Client: A phenylalanine in one of the target's loops stands out here, beside strands rich in methionine. The target is a TfoX N-terminal domain-containing protein from the Bacteroidota/Chlorobiota group, and the binder is an 80-residue helical minibinder.

Target sequence: MAYDEHLGDRIRQILKSKTVPFHDKKMMGGLVFMVNDKMCCGIHIDKKFGDSLLMAKIGVEAYEQEIHKEECLPMDFTGRPMKGYIFVTPKGFDMDADLDYWIDKAVGYNKTLTK

Starting binder: MSEAEQAARLRRDVRRLERLVRRLERLLRRGASARRFNRLARRIERLLRRVMAAPADEASADAIGNSAFSFILIVDAYNQ

In silico complex, binder last:
Amino acid sequence: MAYDEHLGDRIRQILKSKTVPFHDKKMMGGLVFMVNDKMCCGIHIDKKFGDSLLMAKIGVEAYEQEIHKEECLPMDFTGRPMKGYIFVTPKGFDMDADLDYWIDKAVGYNKTLTK
Amino acid sequence: MSEAEQAARLRRDVRRLERLVRRLERLLRRGASARRFNRLARRIERLLRRVMAAPADEASADAIGNSAFSFILIVDAYNQ
Repeated sequence: MAYDEHLGDRIRQILKSKTVPFHDKKMMGGLVFMVNDKMCCGIHIDKKFGDSLLMAKIGVEAYEQEIHKEECLPMDFTGRPMKGYIFVTPKGFDMDADLDYWIDKAVGYNKTLTK
Repeated sequence: MSEAEQAARLRRDVRRLERLVRRLERLLRRGASARRFNRLARRIERLLRRVMAAPADEASADAIGNSAFSFILIVDAYNQ
């Protein structure tokens, strides 16, 4: 299984409770949440990490503030981070309040993007 | 090369990146050989490194990031 269905359901419930229009997009390797026709966040079981990771598009400003947290990992290729994108480990989303925090960050950034 | 020419080149590279990632997903769905899959994956990785090194407008940066995450998912699925 490429992603945790229960984690996907938790994210759906948060988006619904916030009245955020979205659709999810199943991929062979994970689940992507589309908001305003743009990728907002996503989940997958990462083979290198060995567990679920949450990807959140939070923008460069939030990225610079958050990336140093213990529960955060950069999204990178050969050591070059994709600034503005963050991976969150289970320590950072196991509690509902913590998951809600990251979804809020991603939705907030998504709202700043031009149509 | 001028700033306008650099921006135009980046936008072409980003469009190519998006096409190649979609093609890689199709190879995964069809069960293509490891040789064929890995050849395209290496081409995508090289293109990603190039576009990530260039200064990008907001739209290009967004498309690059979306493509990067999609690529990660496809490669992870292939390696299962």

How do they meet?

Consultant: That phenylalanine is target F77, surrounded by binder L48, A68, F71 and I72. The binder's third helix supplies most of the interface, helped by the second. Every binding effect I describe is a computed judgment of a predicted structure, and neither effects nor structures are measured. Each design is compared with the reference, the best one so far.

Client: What about S70F and D76W in helix 3, with Q80F at the binder's end?

Consultant: S70 only grazes target M27 and M39. D76 and Q80 rest against target K47, with D76 also near the like charge of target D46. This design ranks far lower, and the model cannot place it reliably. The aromatic rings may crowd the site, but none can be blamed individually.

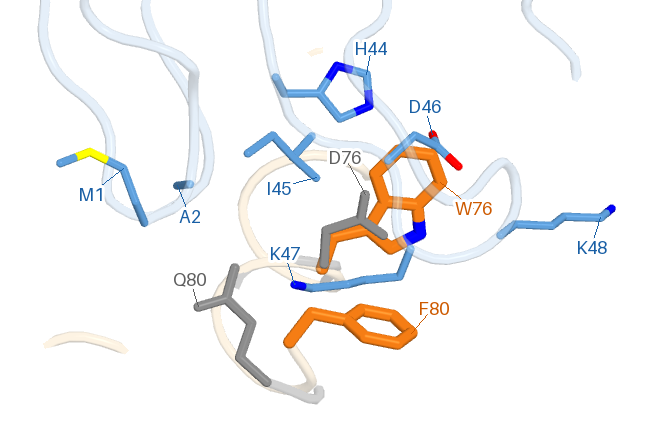
D76W and Q80F are overlaid on the reference pose near target H44, D46 and K47, with old side chains gray, new ones orange and target residues blue. Throughout, dashed lines are the polar contacts of just the one model drawn; the description keeps to bonds found in a majority of the models.

Client: And E58M, G65L and F69V, all in helix 3?

Consultant: E58 touches target L113, G65 brushes target M75, M82 and Y85, and F69 nestles among target M39, G42, M55, M75 and F87. The combination is predicted to impair binding. No dependable pose emerges, so a cavity left by the smaller valine is only one possible cause.

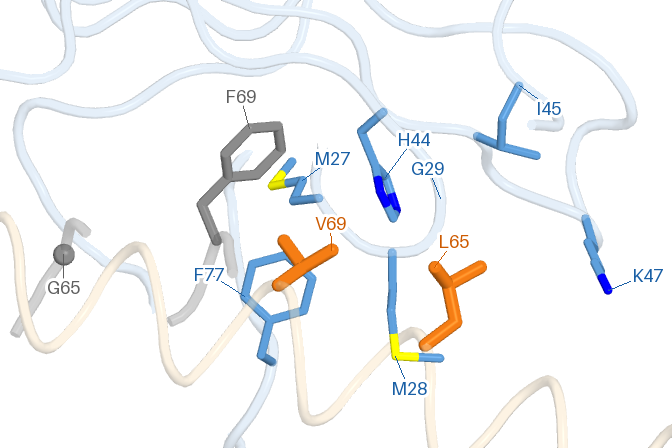
F69V and G65L are shown with target M27, M28, H44 and F77.

Client: What does G65L do alone?

Consultant: Replacing that glycine, close to target M75, M82 and Y85, is computed to be unfavorable. The placement is again uncertain. Glycine has no side chain, and the helix may pass too near the target here to fit leucine.

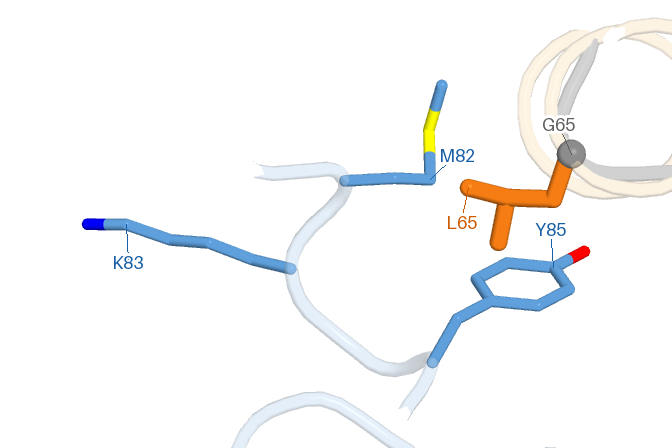
G65L is overlaid on the reference pose beside target M82, K83 and Y85.

Client: How does F71P fare?

Consultant: F71, within helix 3, leans on target F77. The design is far less likely to bind, by the model, and has no settled pose. Proline removes the aromatic contact and lacks the backbone NH needed for helical hydrogen bonding, so it probably distorts the helix too.

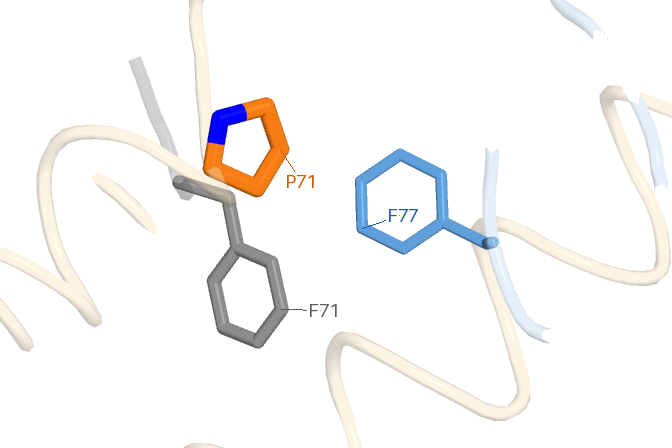
F71P is overlaid on the reference pose next to target F77.

Client: What about A77I, near the end of that helix?

Consultant: Binder A77 makes glancing contact with target M28 and G29. The change ranks lower. Its contacts cannot be trusted, but a branched side chain may be too bulky beside that turn of the target.

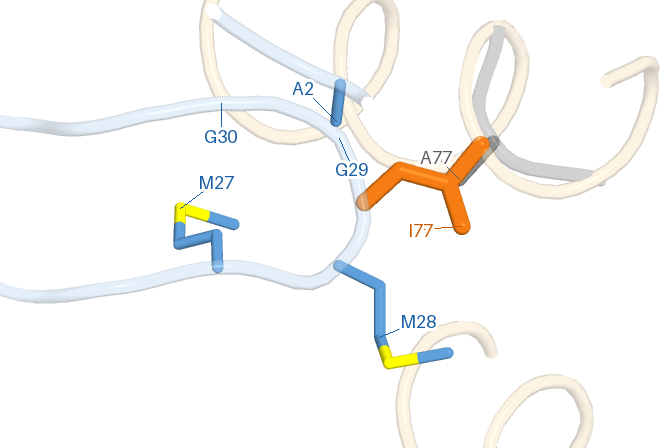
A77I is overlaid on the reference pose near target M27, M28, G29 and G30.

Client: And D76Y?

Consultant: D76 lies against target K47 and close to the negative target D46. Tyrosine is predicted to impair binding, and leaves the pose unresolved. Any relief from charge repulsion seems outweighed by the difficulty of fitting a ring.

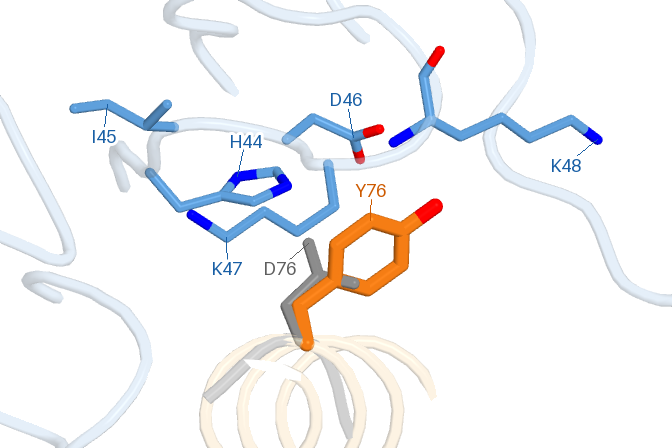
D76Y is overlaid on the reference pose by target H44, D46 and K47.

Client: What happens with G65V?

Consultant: This is the glycine skimming target M75, M82 and Y85 again. The modelled interface deteriorates sharply, with no reliable placement. Together with leucine, this suggests a tight space, and valine's branching next to the backbone also suits helices poorly.

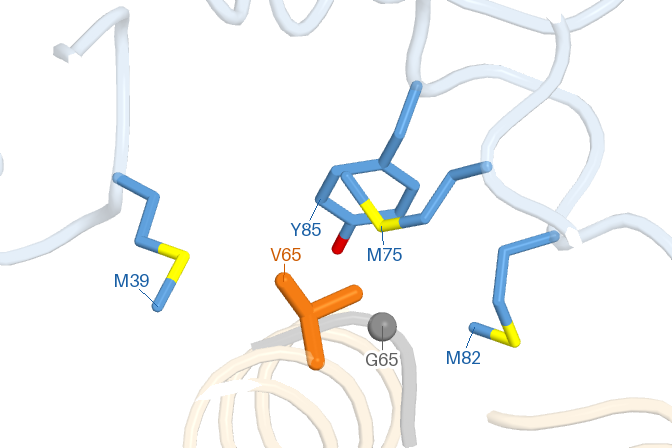
G65V is shown with target M39, M75, M82 and Y85.

Client: In helix 2, what about E45R?

Consultant: E45 scarcely reaches target T78. The change is predicted to improve binding, and this design replaces the starting one as the reference. R45 lies against target F77, plausibly because arginine reaches farther. Elsewhere, binder D62 gains a salt bridge to target K38, and binder A68 replaces I64 against target M82. Binder R49 leaves target T78 and nears the like charge of target R80.

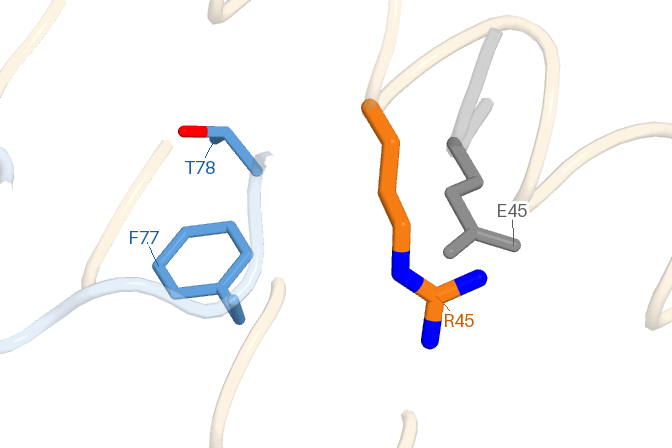
E45R is shown beside target F77 and T78.

Client: Suppose A53G, F69L and A77G come together.

Consultant: A53, in helix 2, grazes target R80, and A77 touches target M28. In this reference F69 sits among target M39, C41, M55, A56, M75 and Y85. The design ranks far lower and docks differently. G53 has no stable contact, L69 meets target H44, M55, F77 and F87, and the G77 backbone hydrogen-bonds to target Y85. Glycines may loosen the helices while leucine underfills the pocket, but the effects cannot be separated.

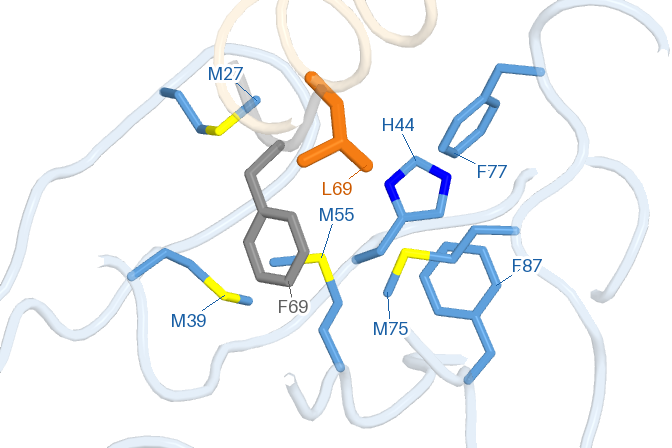
F69L is shown among target M39, H44, M55, F77 and F87.

Client: And F69N by itself?

Consultant: It takes the ring out of the pocket lined by target M39, M55 and M75, and is computed to be unfavorable. In a different pose, N69 hydrogen-bonds to target H44 and the target G29 backbone, and touches target F77. A small polar amide probably cannot anchor the helix in that greasy pocket.

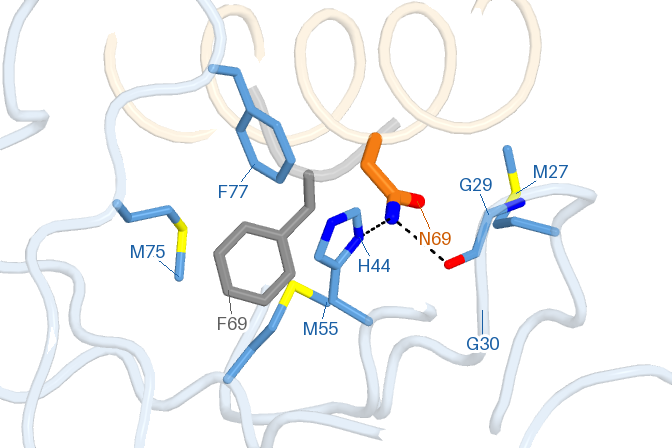
F69N is shown with target G29, H44, M55 and F77.

Client: What does D76E do?

Consultant: Here D76 simply sits near the like charge of target D46. The modelled interface improves, making this the reference. E76 remains near that charge, but now contacts target H44 and D46 and hydrogen-bonds to the backbone of target K47. The extra methylene probably brings that backbone within reach.

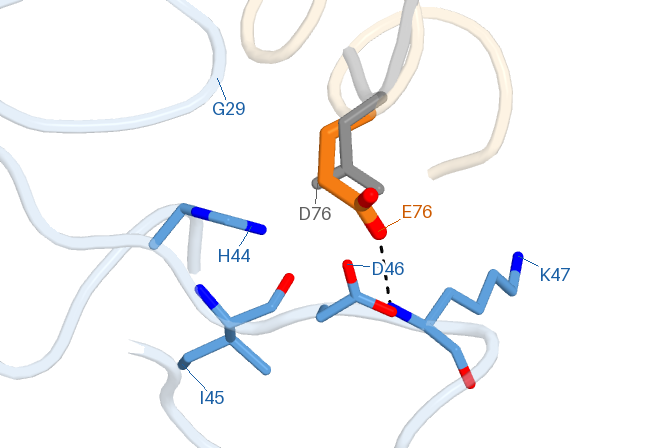
D76E is shown beside target H44, I45, D46 and K47.

Client: How about S70H?

Consultant: S70 has only faint contact with target M27 and M39. The design is less likely to bind, by the model. H70 settles against target M27 and binder N66 gains a hydrogen bond to target K57, but binder R45 and R49 lose target F77 and R80, respectively. The losses along helix 2 may outweigh the gains.

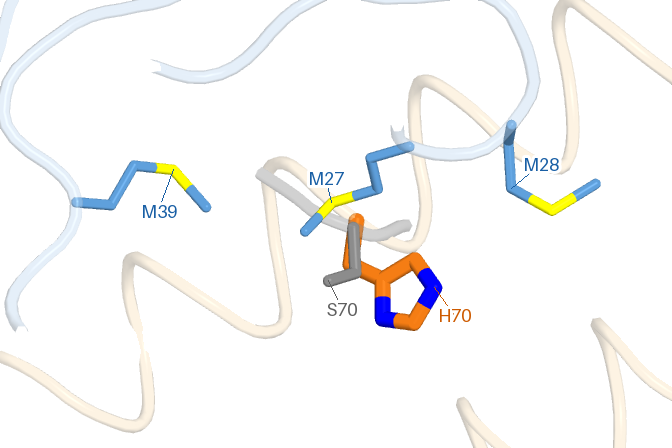
S70H is shown with target M27, M28 and M39.

Client: And R29E, over in helix 1?

Consultant: R29 just brushes target M28. The charge reversal ranks lower. E29 brushes the same residue, while binder R45 loses target F77. The local contacts do not explain this result.

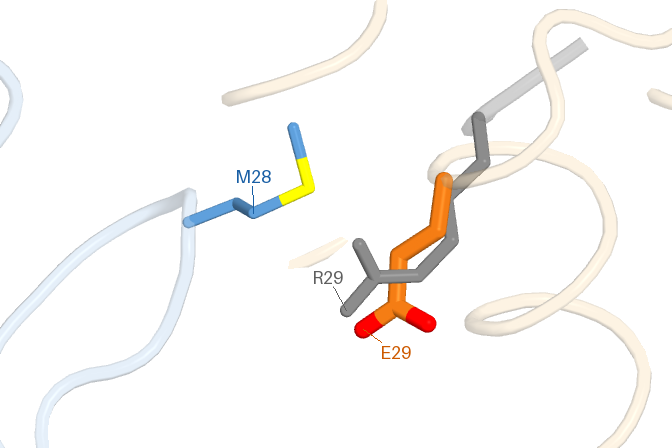
R29E is shown near target M28.

Client: What comes of I72F?

Consultant: I72, in helix 3, fits against target M55, M75, F77 and F87. The change is computed to be strongly unfavorable. F72 keeps both target phenylalanines but trades the methionines for target H44, and binder R45 loses target F77. The rigid ring seems to be a poor shape for the space isoleucine fills.

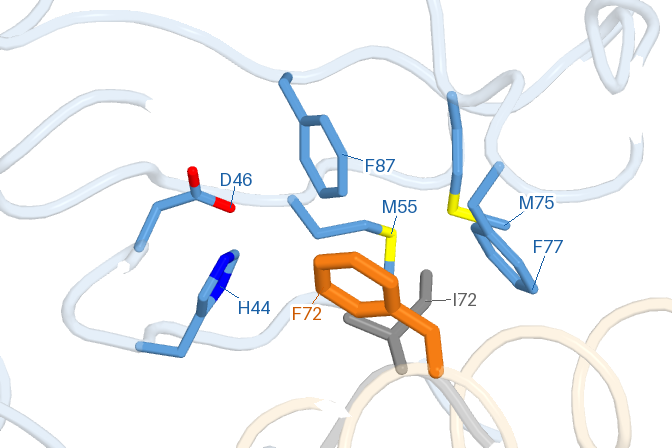
I72F is shown among target H44, M55, M75, F77 and F87.

Client: And next door, L73A?

Consultant: L73 spans target M27, G29, G30, H44 and M55. Alanine is predicted to impair binding severely, and the model finds no convincing pose. A lone methyl group presumably leaves much of that patch uncovered.

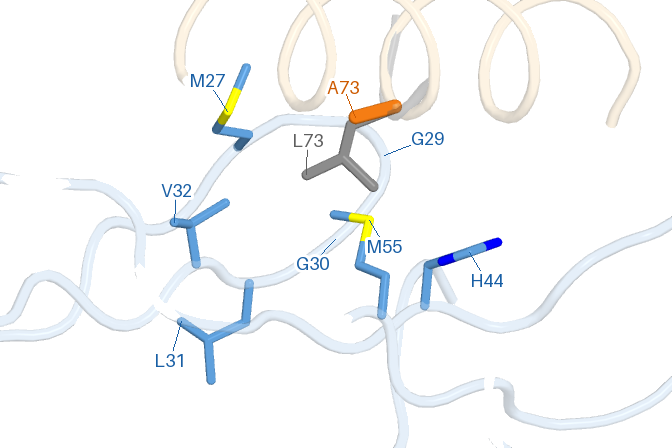
L73A is overlaid on the reference pose by target M27, G29, G30, H44 and M55.

Client: What about E76F?

Consultant: E76 contacts target H44 and D46 and bonds to the target K47 backbone. This design ranks far lower, with its placement uncertain. Phenylalanine's side chain cannot make that hydrogen bond and, like tyrosine earlier, may be too bulky here.

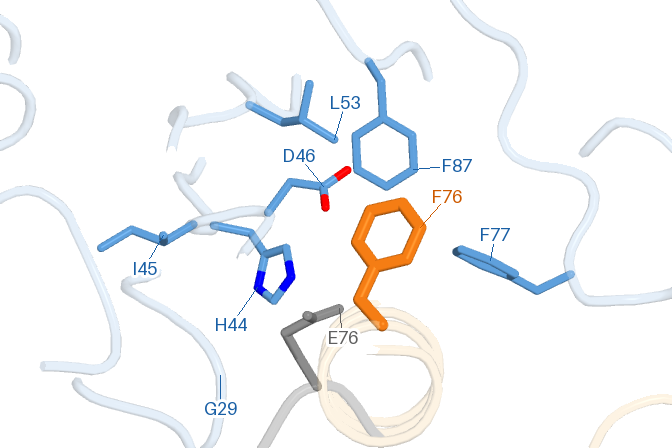
E76F is shown with target H44, I45, D46 and F77.

Client: How do F69W, I72L and L73A behave together?

Consultant: All three old residues touch target M55, with F69 also reaching target M39 and Y85, I72 target F77, and L73 target M27. The modelled interface deteriorates greatly. W69 spreads across target M27, V32, M39 and M55 and hydrogen-bonds to target H44. L72 meets target H44, F77 and F87, and A73 meets target M28. L73A is already costly alone and could account for this, so the other changes remain hard to judge.

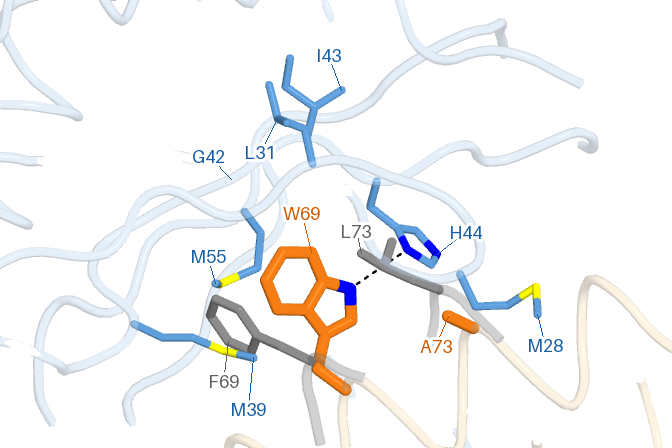
F69W and L73A are shown with target M28, M39, H44 and M55.

Client: What does N66Y do?

Consultant: N66, in helix 3, touches target M39 and hydrogen-bonds to its backbone. Tyrosine is computed to be favorable and joins the reference. The pose shifts, with Y66 lying against target M27 and M39 and hydrogen-bonding to target K25. Binder F69 gains target M27 and F87, though binder D62 loses its salt bridge to target K38. The ring probably suits the methionines while the hydroxyl reaches the lysine.

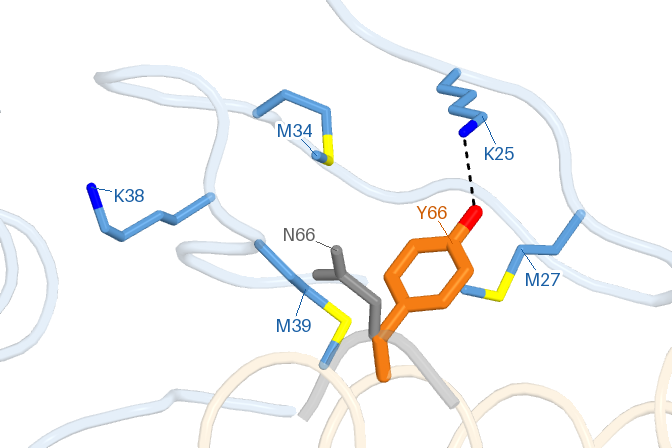
N66Y is shown among target K25, M27, M34, K38 and M39.

Client: And R45I, S70H and E76N together?

Consultant: In this reference R45 touches target T78, S70 touches target M27, and E76 bonds to the target K47 backbone near the negative target D46. The design ranks higher, and all three changes are kept. I45 and H70 retain those partners, while N76 hydrogen-bonds to the backbones of target I45 and K47. Binder A68 gains target F77, and binder L28 and R29 lose target M28. A neutral amide may keep the bonding without the repulsion, but no change can take sole credit, and S70H alone ranks lower in an earlier background.

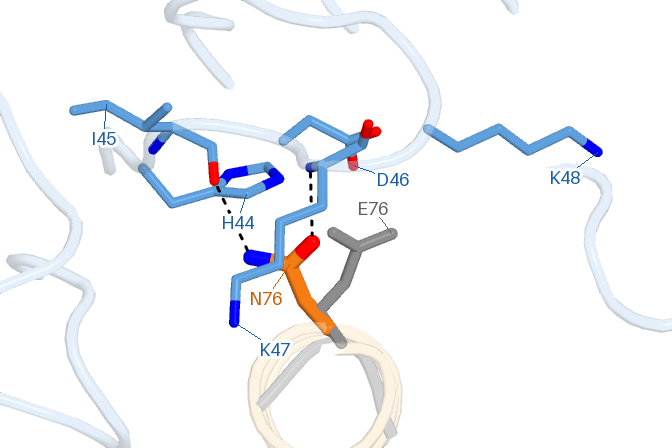
E76N is shown beside target H44, I45, D46 and K47.

Client: Which design is best overall?

Consultant: That one, which ranks far higher than the start and has a confidently predicted interface. It differs from the start by E45I, N66Y, S70H and D76N.

Its sequence is: MSEAEQAARLRRDVRRLERLVRRLERLLRRGASARRFNRLARRIIRLLRRVMAAPADEASADAIGYSAFHFILIVNAYNQ

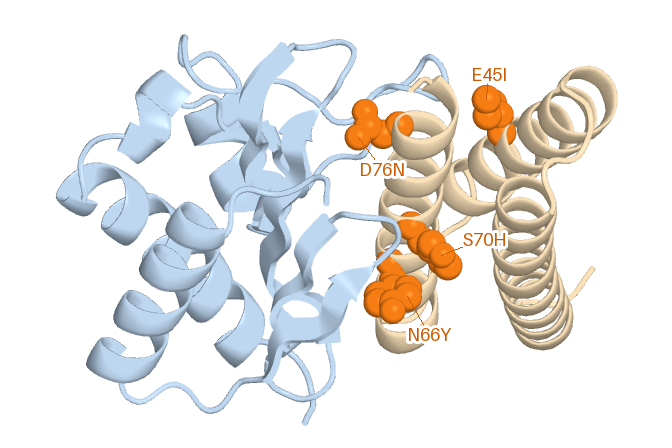
The whole final complex shows the target in pale blue and the binder in pale orange, with side chains that differ from the start as orange spheres.

Client: So what does this target want from a binder?

Consultant: The predictions favor a helix with a closely fitted hydrophobic face. Binder F69 fills the pocket by target M39, M55 and F87, I72 meets target M75 and F77, and L73 covers target M27 and H44. Binder L48, A68 and F71 complete the enclosure of target F77, and glycine at 65 appears to allow a close approach.

Around that core, they favor tyrosine at binder position 66, reaching target K25 and the nearby methionines, and a polar side chain at 76, glutamate or asparagine, that bonds to the backbone around target K47. At binder position 45, arginine ranks above glutamate, while the support for I45, H70 and N76 comes only as a set.

They argue against extra bulk at binder positions 65 and 77, aromatic rings at 72 and 76, smaller side chains at 69 and 73, and proline within the contact helix.